# Side chain by side chain: a minibinder for a cyclic nucleotide-binding domain

The target is a cyclic nucleotide-binding domain-containing protein from Verrucomicrobiota, possibly just one domain of the full protein.

Target sequence: MQEDLQGIIEQQPFFRGVDQGHIAILAKLACRVHFAPGHIIAHEGDDARHFYVVLRGKIELEAYVPPQGQVPIQAVGPGEALGWAWLFPPYQWHFTARVVEETDALVWETAELRAEADKDPRFGYELASRLAEVLHKRLSAAHAHLVGFYAPFPDE

Starting binder, 83 residues: GPFRFDFAKMSPILRQVALLQVAEYAEQALDPELSPIVRQVFANAFFANYEAVREAVRDGVLDPDDPLVRLLKRRFREVRRAQ

Predicted structure:
Amino acid sequence: MQEDLQGIIEQQPFFRGVDQGHIAILAKLACRVHFAPGHIIAHEGDDARHFYVVLRGKIELEAYVPPQGQVPIQAVGPGEALGWAWLFPPYQWHFTARVVEETDALVWETAELRAEADKDPRFGYELASRLAEVLHKRLSAAHAHLVGFYAPFPDE
Amino acid sequence: GPFRFDFAKMSPILRQVALLQVAEYAEQALDPELSPIVRQVFANAFFANYEAVREAVRDGVLDPDDPLVRLLKRRFREVRRAQ
């Protein structure tokens, strides 16, 4: 049975509210990929050539920390995006990404995403806005907890 | 070494999103649910990128009164104290 990639993309909360024309472009350009545990998706500093949304499984971001070696620092699971570095100069992976469970993901070649953003700047803006919303929600929750915009502390 | 954003090459919208990502590194550096070694990784990523923010402010690329820039300045002091 062949999967409907547009339907899969539309079901991801990350894409909720994205213009239907842009969803159609994403669906046209997406492929599905499977990774076995142990696979290295990218090393820190590599060119950001692919963008992913995890459908199932688990990926860990890693940093090298002497003398411990590669240290897992963050997990990326179902519904979460990976490889946002293609939006930001100098377009390089910030951390190594290793697959730690059998993983299925949607994948895009970033050259194709960039070509679409060049043709339609609203496409690029919309993807950047989705990332900004994710980060803003995380920051707003932490900000409300830590700062509570009430009165500045002396060390602010 | 830690990745650094190149703010000068970004549109104003991308600069804001990058500043949010730098803020996320600071939040992770201060997150008591993370191990000390993981917090240190995020602290290093934050310090490298906060230096890029300071350079961008000095060069007129970022506004020192931008709310996110001001937030990062406060987080810098907090992350330094937590080290």

The binder's opening loop lies along the target's loop residues F88, P89, P90 and H94. Its first helix runs across a helical face of the target, from Y125 to L139, and its second meets strand residues including A63, V65 and I73.

All structures and binding effects here come from computation, not measurement, and may be mistaken. Each mutant is built from, and compared with, the best design so far, called the parent sequence. Changes always refer to binder residues.

## 1. P2H

P2, in the binder's opening loop, only grazes the target's E44. With histidine here, predicted binding is about the same. H2 finds no lasting partner, so this position seems to contribute little, and the parent sequence stays.

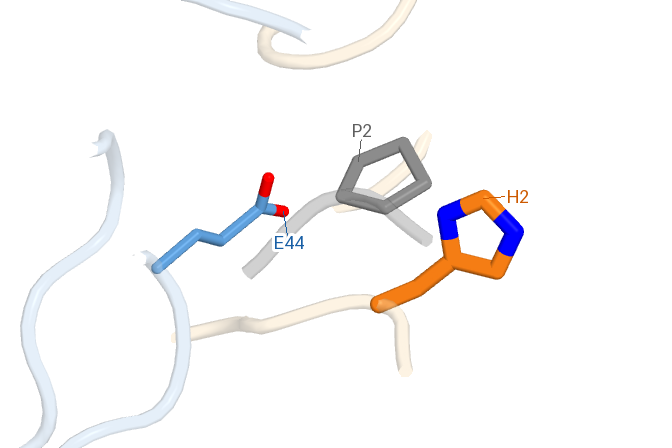
P2H near the target's E44, with the old side chain in gray, the new one in orange and target residues in blue. Here and below, any dashes link polar atoms that lie close in one sampled model; only those that persist from model to model count as bonds in the text.

## 2. A45E

A45, in the binder's second helix, hardly reaches the target's F95. The glutamate mutant scores above the parent sequence in silico and replaces it.

E45 rests against the target's H94 and F95 and hydrogen bonds to H94. Glutamate probably helps by spanning a gap that alanine cannot, bringing a polar tip to the histidine. The binder's opening loop also adjusts: F3 gains a backbone hydrogen bond to the target's H94, while D6 loses its hold on the target's P89.

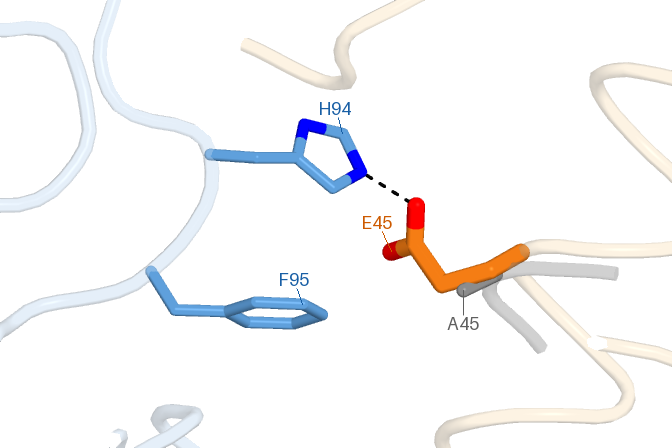
A45E with the target's H94 and F95.

## 3. E45W

Tryptophan now replaces the glutamate that touches the target's H94 and F95. Predicted affinity is lower, so E45 stays.

W45 lies against both target rings but makes no hydrogen bond to H94, and the bond from the binder's Q28 to the target's Q74 also goes. Reach alone is apparently not enough: a slim, polar side chain seems to fit better than a broad aromatic one.

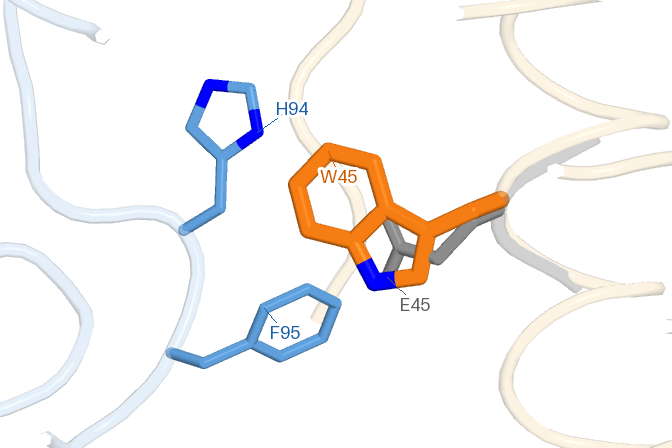
E45W beside the target's H94 and F95.

## 4. V17R

V17, in the binder's first helix, nestles among the target's F88, A128, L131 and A132. The arginine mutant scores far below the parent sequence in silico and is dropped.

The model cannot place this binder with confidence, so there are no new contacts to interpret. A long, charged side chain would be expected to fit poorly in such a compact, nonpolar spot.

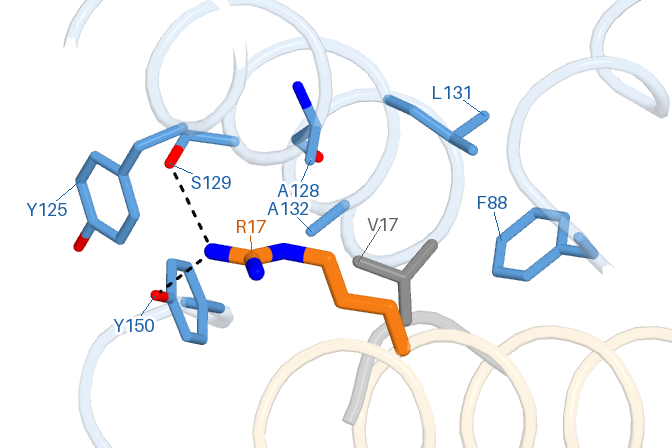
V17R with target residues including F88, A128, L131 and A132.

## 5. Q28L

The binder's Q28, in the first helix, hydrogen bonds to the target's Q74. With leucine, predicted binding is weaker, and the parent sequence keeps its glutamine.

L28 only brushes the target's Q74, and its side chain cannot hydrogen bond. The backbone bond from the binder's F3 to the target's H94 disappears too. A polar residue may simply make a better neighbor for Q74.

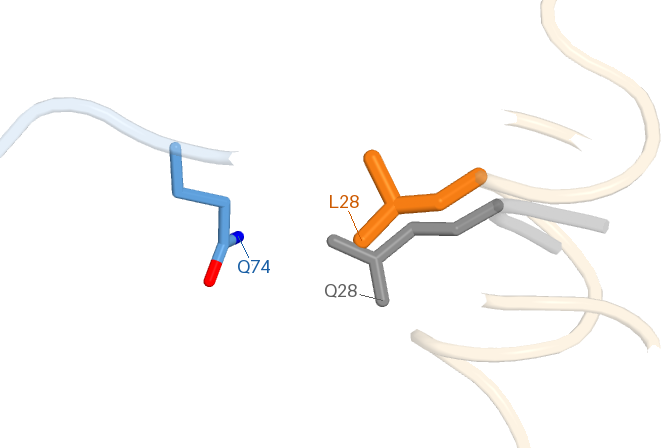
Q28L opposite the target's Q74.

## 6. E24D

E24, in the binder's first helix, forms a salt bridge with the target's R138. Shortening it to aspartate leaves predicted affinity about level, and E24 stays.

D24 keeps the bridge and touches the target's L135, so either acid appears able to reach. The binder's Q28 loses its bond to the target's Q74 with no net penalty, a caution against blaming the Q28L result on that bond alone.

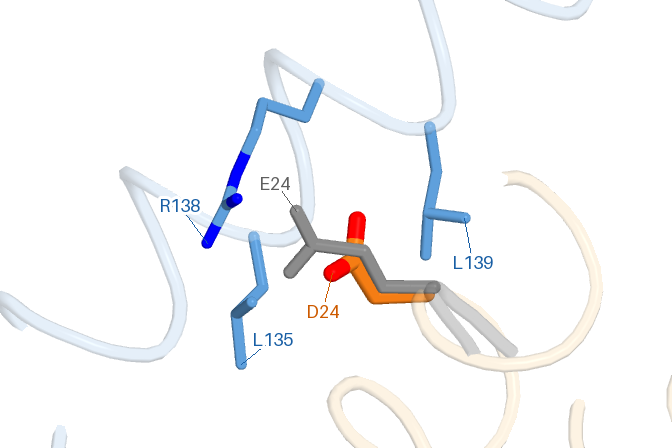
E24D with the target's L135, R138 and L139.

## 7. V17L

Leucine takes the place of the binder's valine among the target's F88, A128, L131 and A132. The mutant underperforms in silico by a wide margin, and V17 remains.

L17 touches the same target residues, so its own contacts don't explain the drop. Nearby, the binder's I13 loses touch with the target's A128, and its L14 with the target's L87. The larger side chain may prop the helix away from the surface. Together with arginine, this suggests that size matters here even without a charge.

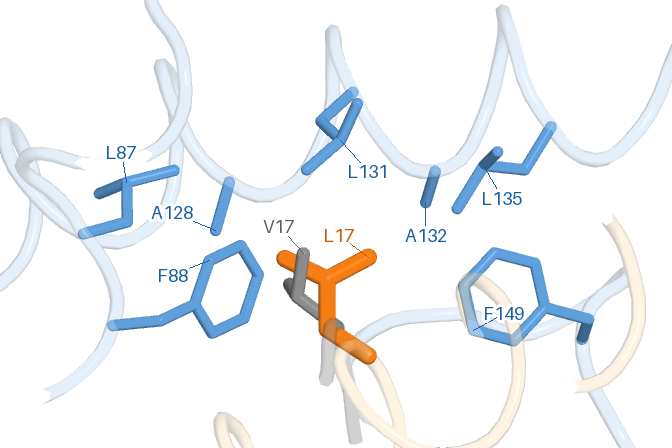
V17L among target residues including L87, F88, A128, L131 and A132.

## 8. E27F

E27, in the binder's first helix, leans on the target's L139. The phenylalanine mutant is roughly tied with the parent sequence in silico and is not kept.

F27 meets the target's A142 instead, while the binder's E24 loses its salt bridge to the target's R138. This looks like an exchange of contacts with little net gain.

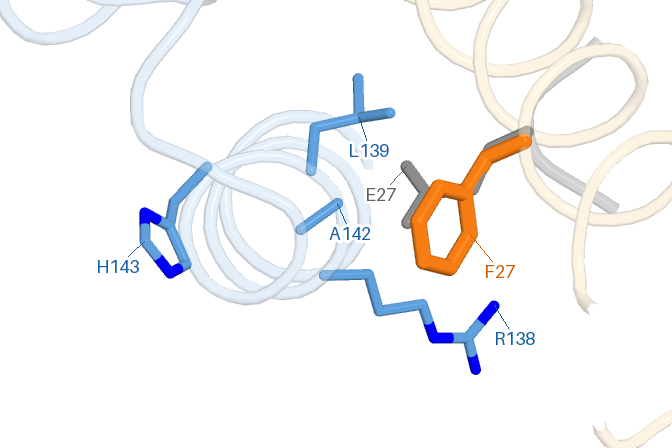
E27F near the target's R138, L139, A142 and H143.

## 9. L71Y

The binder's L71 lies in its third helix and has no consistent contact with the target. Tyrosine leaves predicted binding much as it was, so the parent sequence stands.

Y71 does reach the target's H143, resting against it and forming a hydrogen bond. A bond at the rim of an interface may be worth little because water can satisfy the same groups.

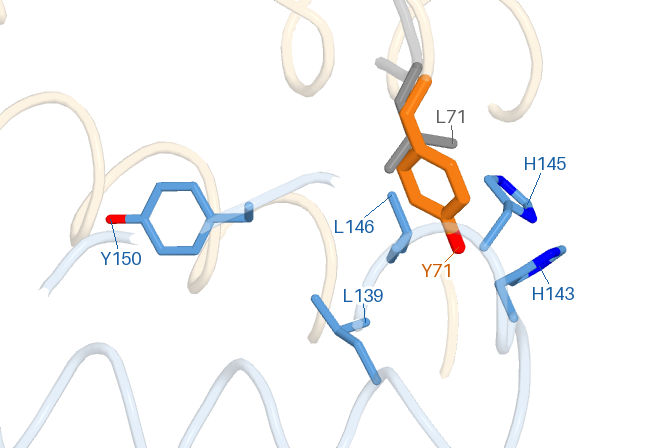
L71Y with target residues including H143, H145 and L146.

## 10. I13H

I13, early in the binder's first helix, sits against the target's Y125 and A128. With histidine, predicted affinity is higher, and this mutant becomes the parent sequence.

H13 lies against the target's Y125 and S129, hydrogen bonding to the backbone of Y125 and to S129. The ring likely preserves close packing while satisfying polar groups that isoleucine cannot. The binder's E45 loses its bond to the target's H94, so that bond is apparently dispensable in this background.

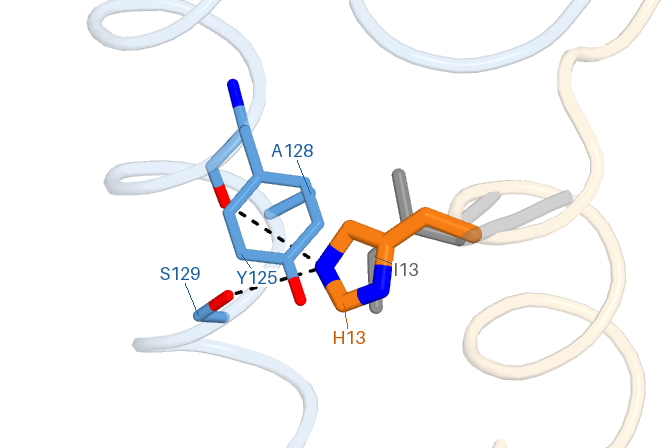
I13H with the target's Y125, A128 and S129.

## 11. V17I and V41Y

The binder's V17 occupies the patch formed by the target's F88, A128, L131 and A132, while its V41, in the second helix, touches the target's A63 and I73. The double mutant scores below the parent sequence in silico, and both valines stay.

I17 keeps the same partners and Y41 adds the target's F95, but the binder shifts its position. Extra bulk may be responsible, as earlier results at position 17 would suggest, though the two changes cannot be separated.

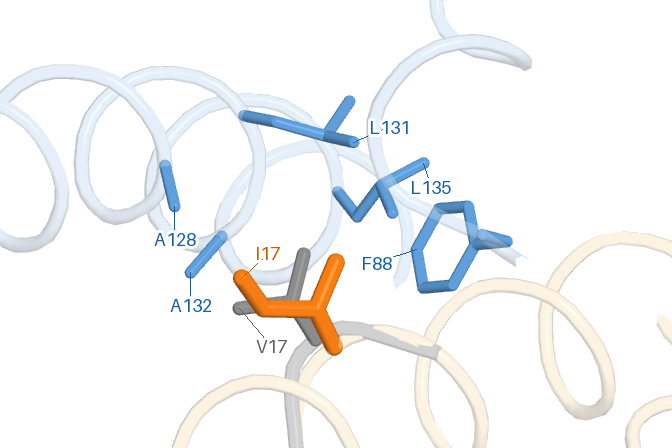
V17I with the target's F88, A128, L131, A132 and L135.

## 12. P2V and E27W

The binder's P2 has no stable contact, and its E27 touches the target's L139. Predicted binding hardly moves with this pair, and neither change is kept.

V2 remains unengaged, while W27 trades the target's L139 for A142 and L146. As with phenylalanine, an aromatic ring at position 27 finds new neighbors without an evident benefit.

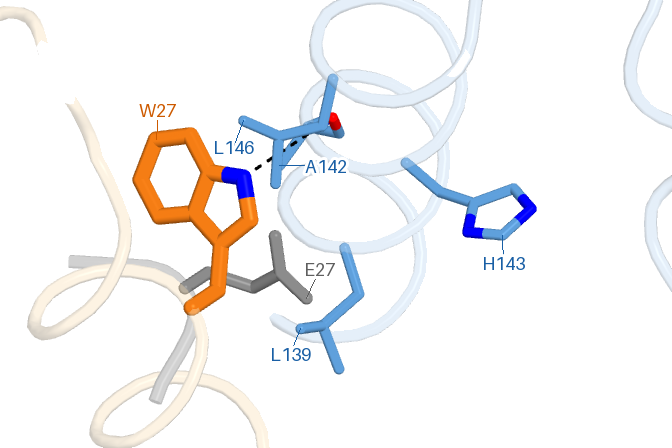
E27W with the target's L139, A142, H143 and L146.

## 13. A23S

A23, in the binder's first helix, rests on the target's L139. Serine gives similar predicted affinity, and the parent sequence is unchanged.

S23 makes only glancing contact with that leucine. Meanwhile the binder's P67, L68 and L71 meet the target's V147, and its D6 lets go of the target's P89. Gains and losses may roughly cancel.

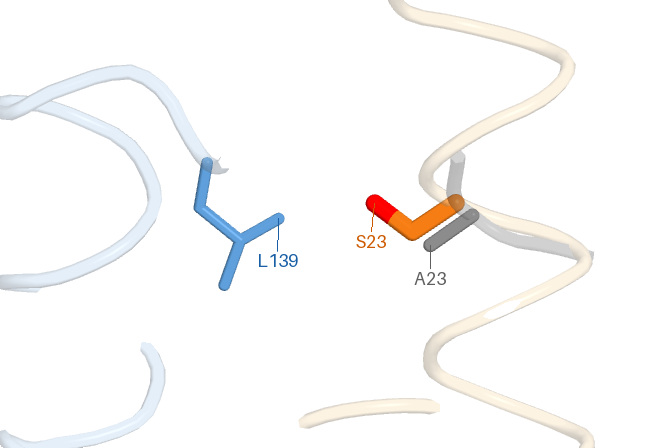
A23S beside the target's L139.

## 14. M10W and Q21W

The binder's M10, in the opening loop, touches the target's F88 and P89, and its Q21, in the first helix, touches the target's L135. With tryptophan at both positions, predicted binding is weaker, so the pair is dropped.

W10 keeps the same partners, and W21 spreads across the target's W84, F88, H94, L131 and L135. However, the binder moves, and its D6 loses a backbone hydrogen bond to the target's P89. The rings may crowd the interface, but neither can be singled out.

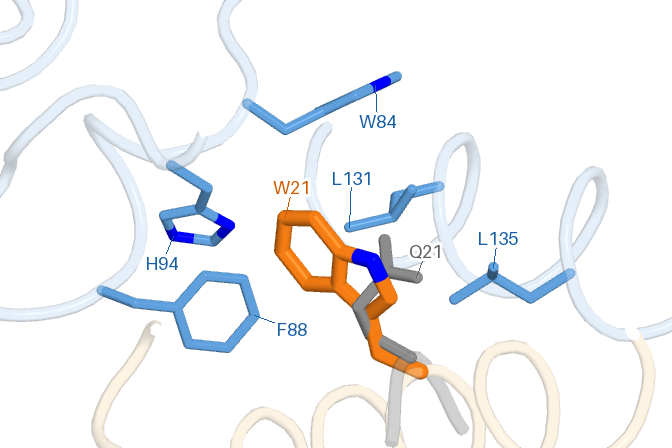
Q21W among the target's W84, F88, H94, L131 and L135.

## 15. D6Q and K9E

D6 and K9, in the binder's opening loop, both touch the target's P89, and D6 also makes a backbone hydrogen bond to it. The mutant outperforms the parent sequence in silico, and both changes are carried forward.

Q6 gives up the backbone bond but lies across the target's P89 and P90, while E9 stays on P89. The binder's E24 loses its salt bridge to the target's R138. Better coverage of the prolines or the loop's rearranged charges could help, but the contacts offer no clear explanation, and neither change can take the credit alone.

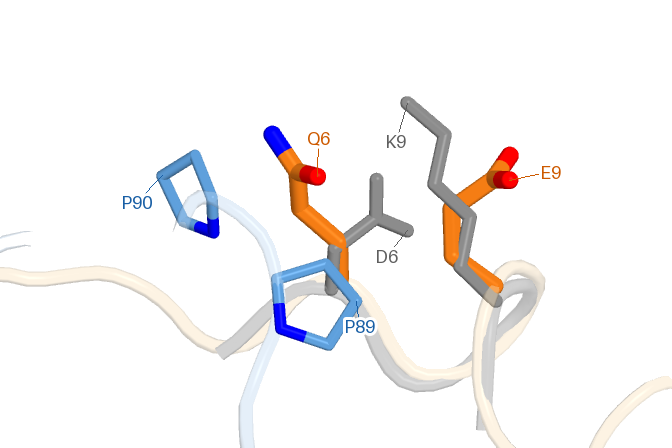
D6Q and K9E with the target's P89 and P90.

## 16. Q21I and R74E

The binder's Q21 touches the target's L135, and its R74, in the third helix, skims the target's F149 and Y150. Predicted affinity is about unchanged, so the parent sequence stays.

I21 adds contact with the target's F88, E74 has no regular partner, and the binder's Q28 loses its bond to the target's Q74. Both changes could be neutral, or they could offset each other.

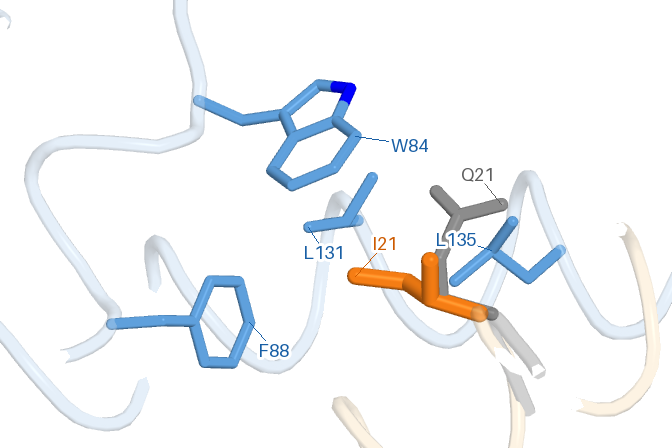
Q21I with the target's W84, F88, L131 and L135.

## 17. I37A and F42Y

In the binder's second helix, I37 touches the target's V65, Q68 and V71, and F42 rests on the target's I73. This mutant is on a par with the parent sequence in silico and is not adopted.

A37 retains only faint contact with the target's V65 and Q68. Y42 stays on the target's I73 and hydrogen bonds to its backbone. The new bond may compensate for lost packing, or neither may matter much.

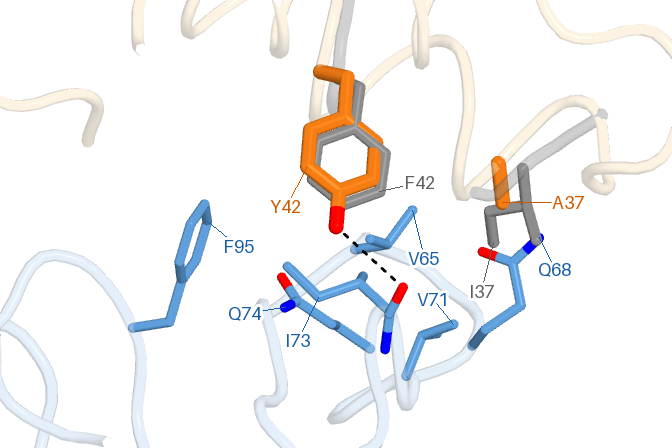
F42Y and I37A with target residues including V65, Q68, V71 and I73.

## 18. Q21I

The binder's Q21, which touches the target's L135, now becomes isoleucine on its own. Predicted binding is about the same, and Q21 stays.

Here I21 contacts the target's F88 instead. Its neutral effect suggests that R74E also did little in the earlier pair, and that a more hydrophobic residue at position 21 is not automatically an advantage.

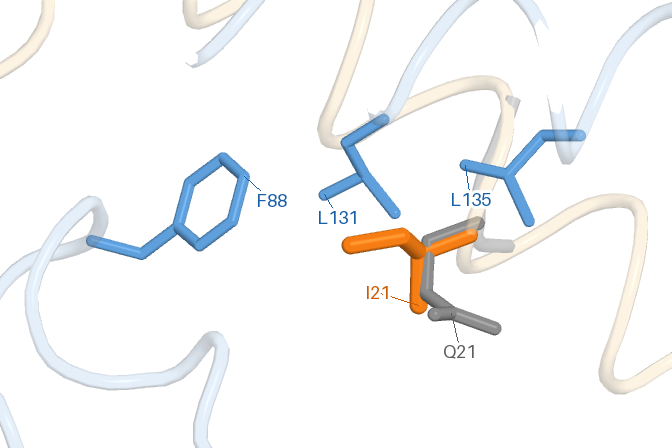
Q21I with the target's F88, L131 and L135.

## The resulting design

The best design is mutant 15, which carries A45E, I13H, D6Q and K9E. Its predicted binding is far stronger than that of the starting binder, and its interface is modelled with confidence.

Final sequence: GPFRFQFAEMSPHLRQVALLQVAEYAEQALDPELSPIVRQVFANEFFANYEAVREAVRDGVLDPDDPLVRLLKRRFREVRRAQ

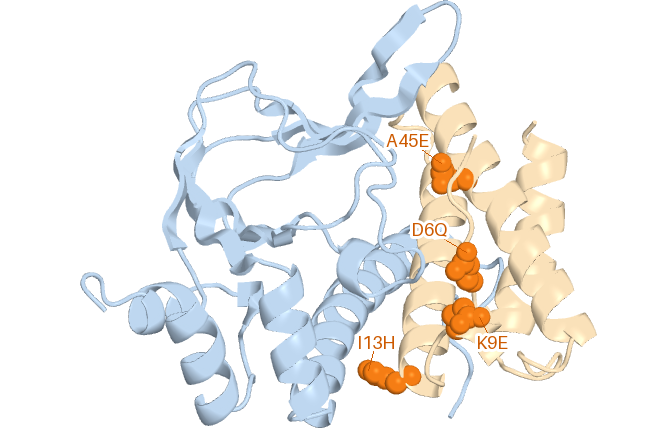
The whole final complex, with the target in pale blue, the binder in pale orange and side chains that differ from the start as orange spheres.

## What this target wants from a binder

The predictions favor a close-fitting nonpolar center. The binder's F5, M10, L14, V17 and A18 gather around the target's F88, while its L20 covers the target's A132 and L135. Position 17 appears especially demanding: valine is favored, and both leucine and arginine bring large predicted losses. In the second helix, the binder's V38, V41 and F42 cover the target's I73.

Around that center, the predictions favor well-placed polar side chains on the binder: histidine at 13 for the target's Y125 and S129, glutamate at 45 near its H94 and F95, and glutamine at 28 facing its Q74. They also favor Q6 and E9, as a pair, beside the target's P89 and P90. Binder positions 2, 23, 24, 27 and 71 tolerate the changes tried, as does 21 with isoleucine.

Above all, the predictions argue against adding bulk just to gain contacts. Tryptophan at 45, the tryptophan pair at 10 and 21, and the enlarged pair at 17 and 41 all weaken predicted binding, while aromatic rings at 27 and 71 bring no clear gain.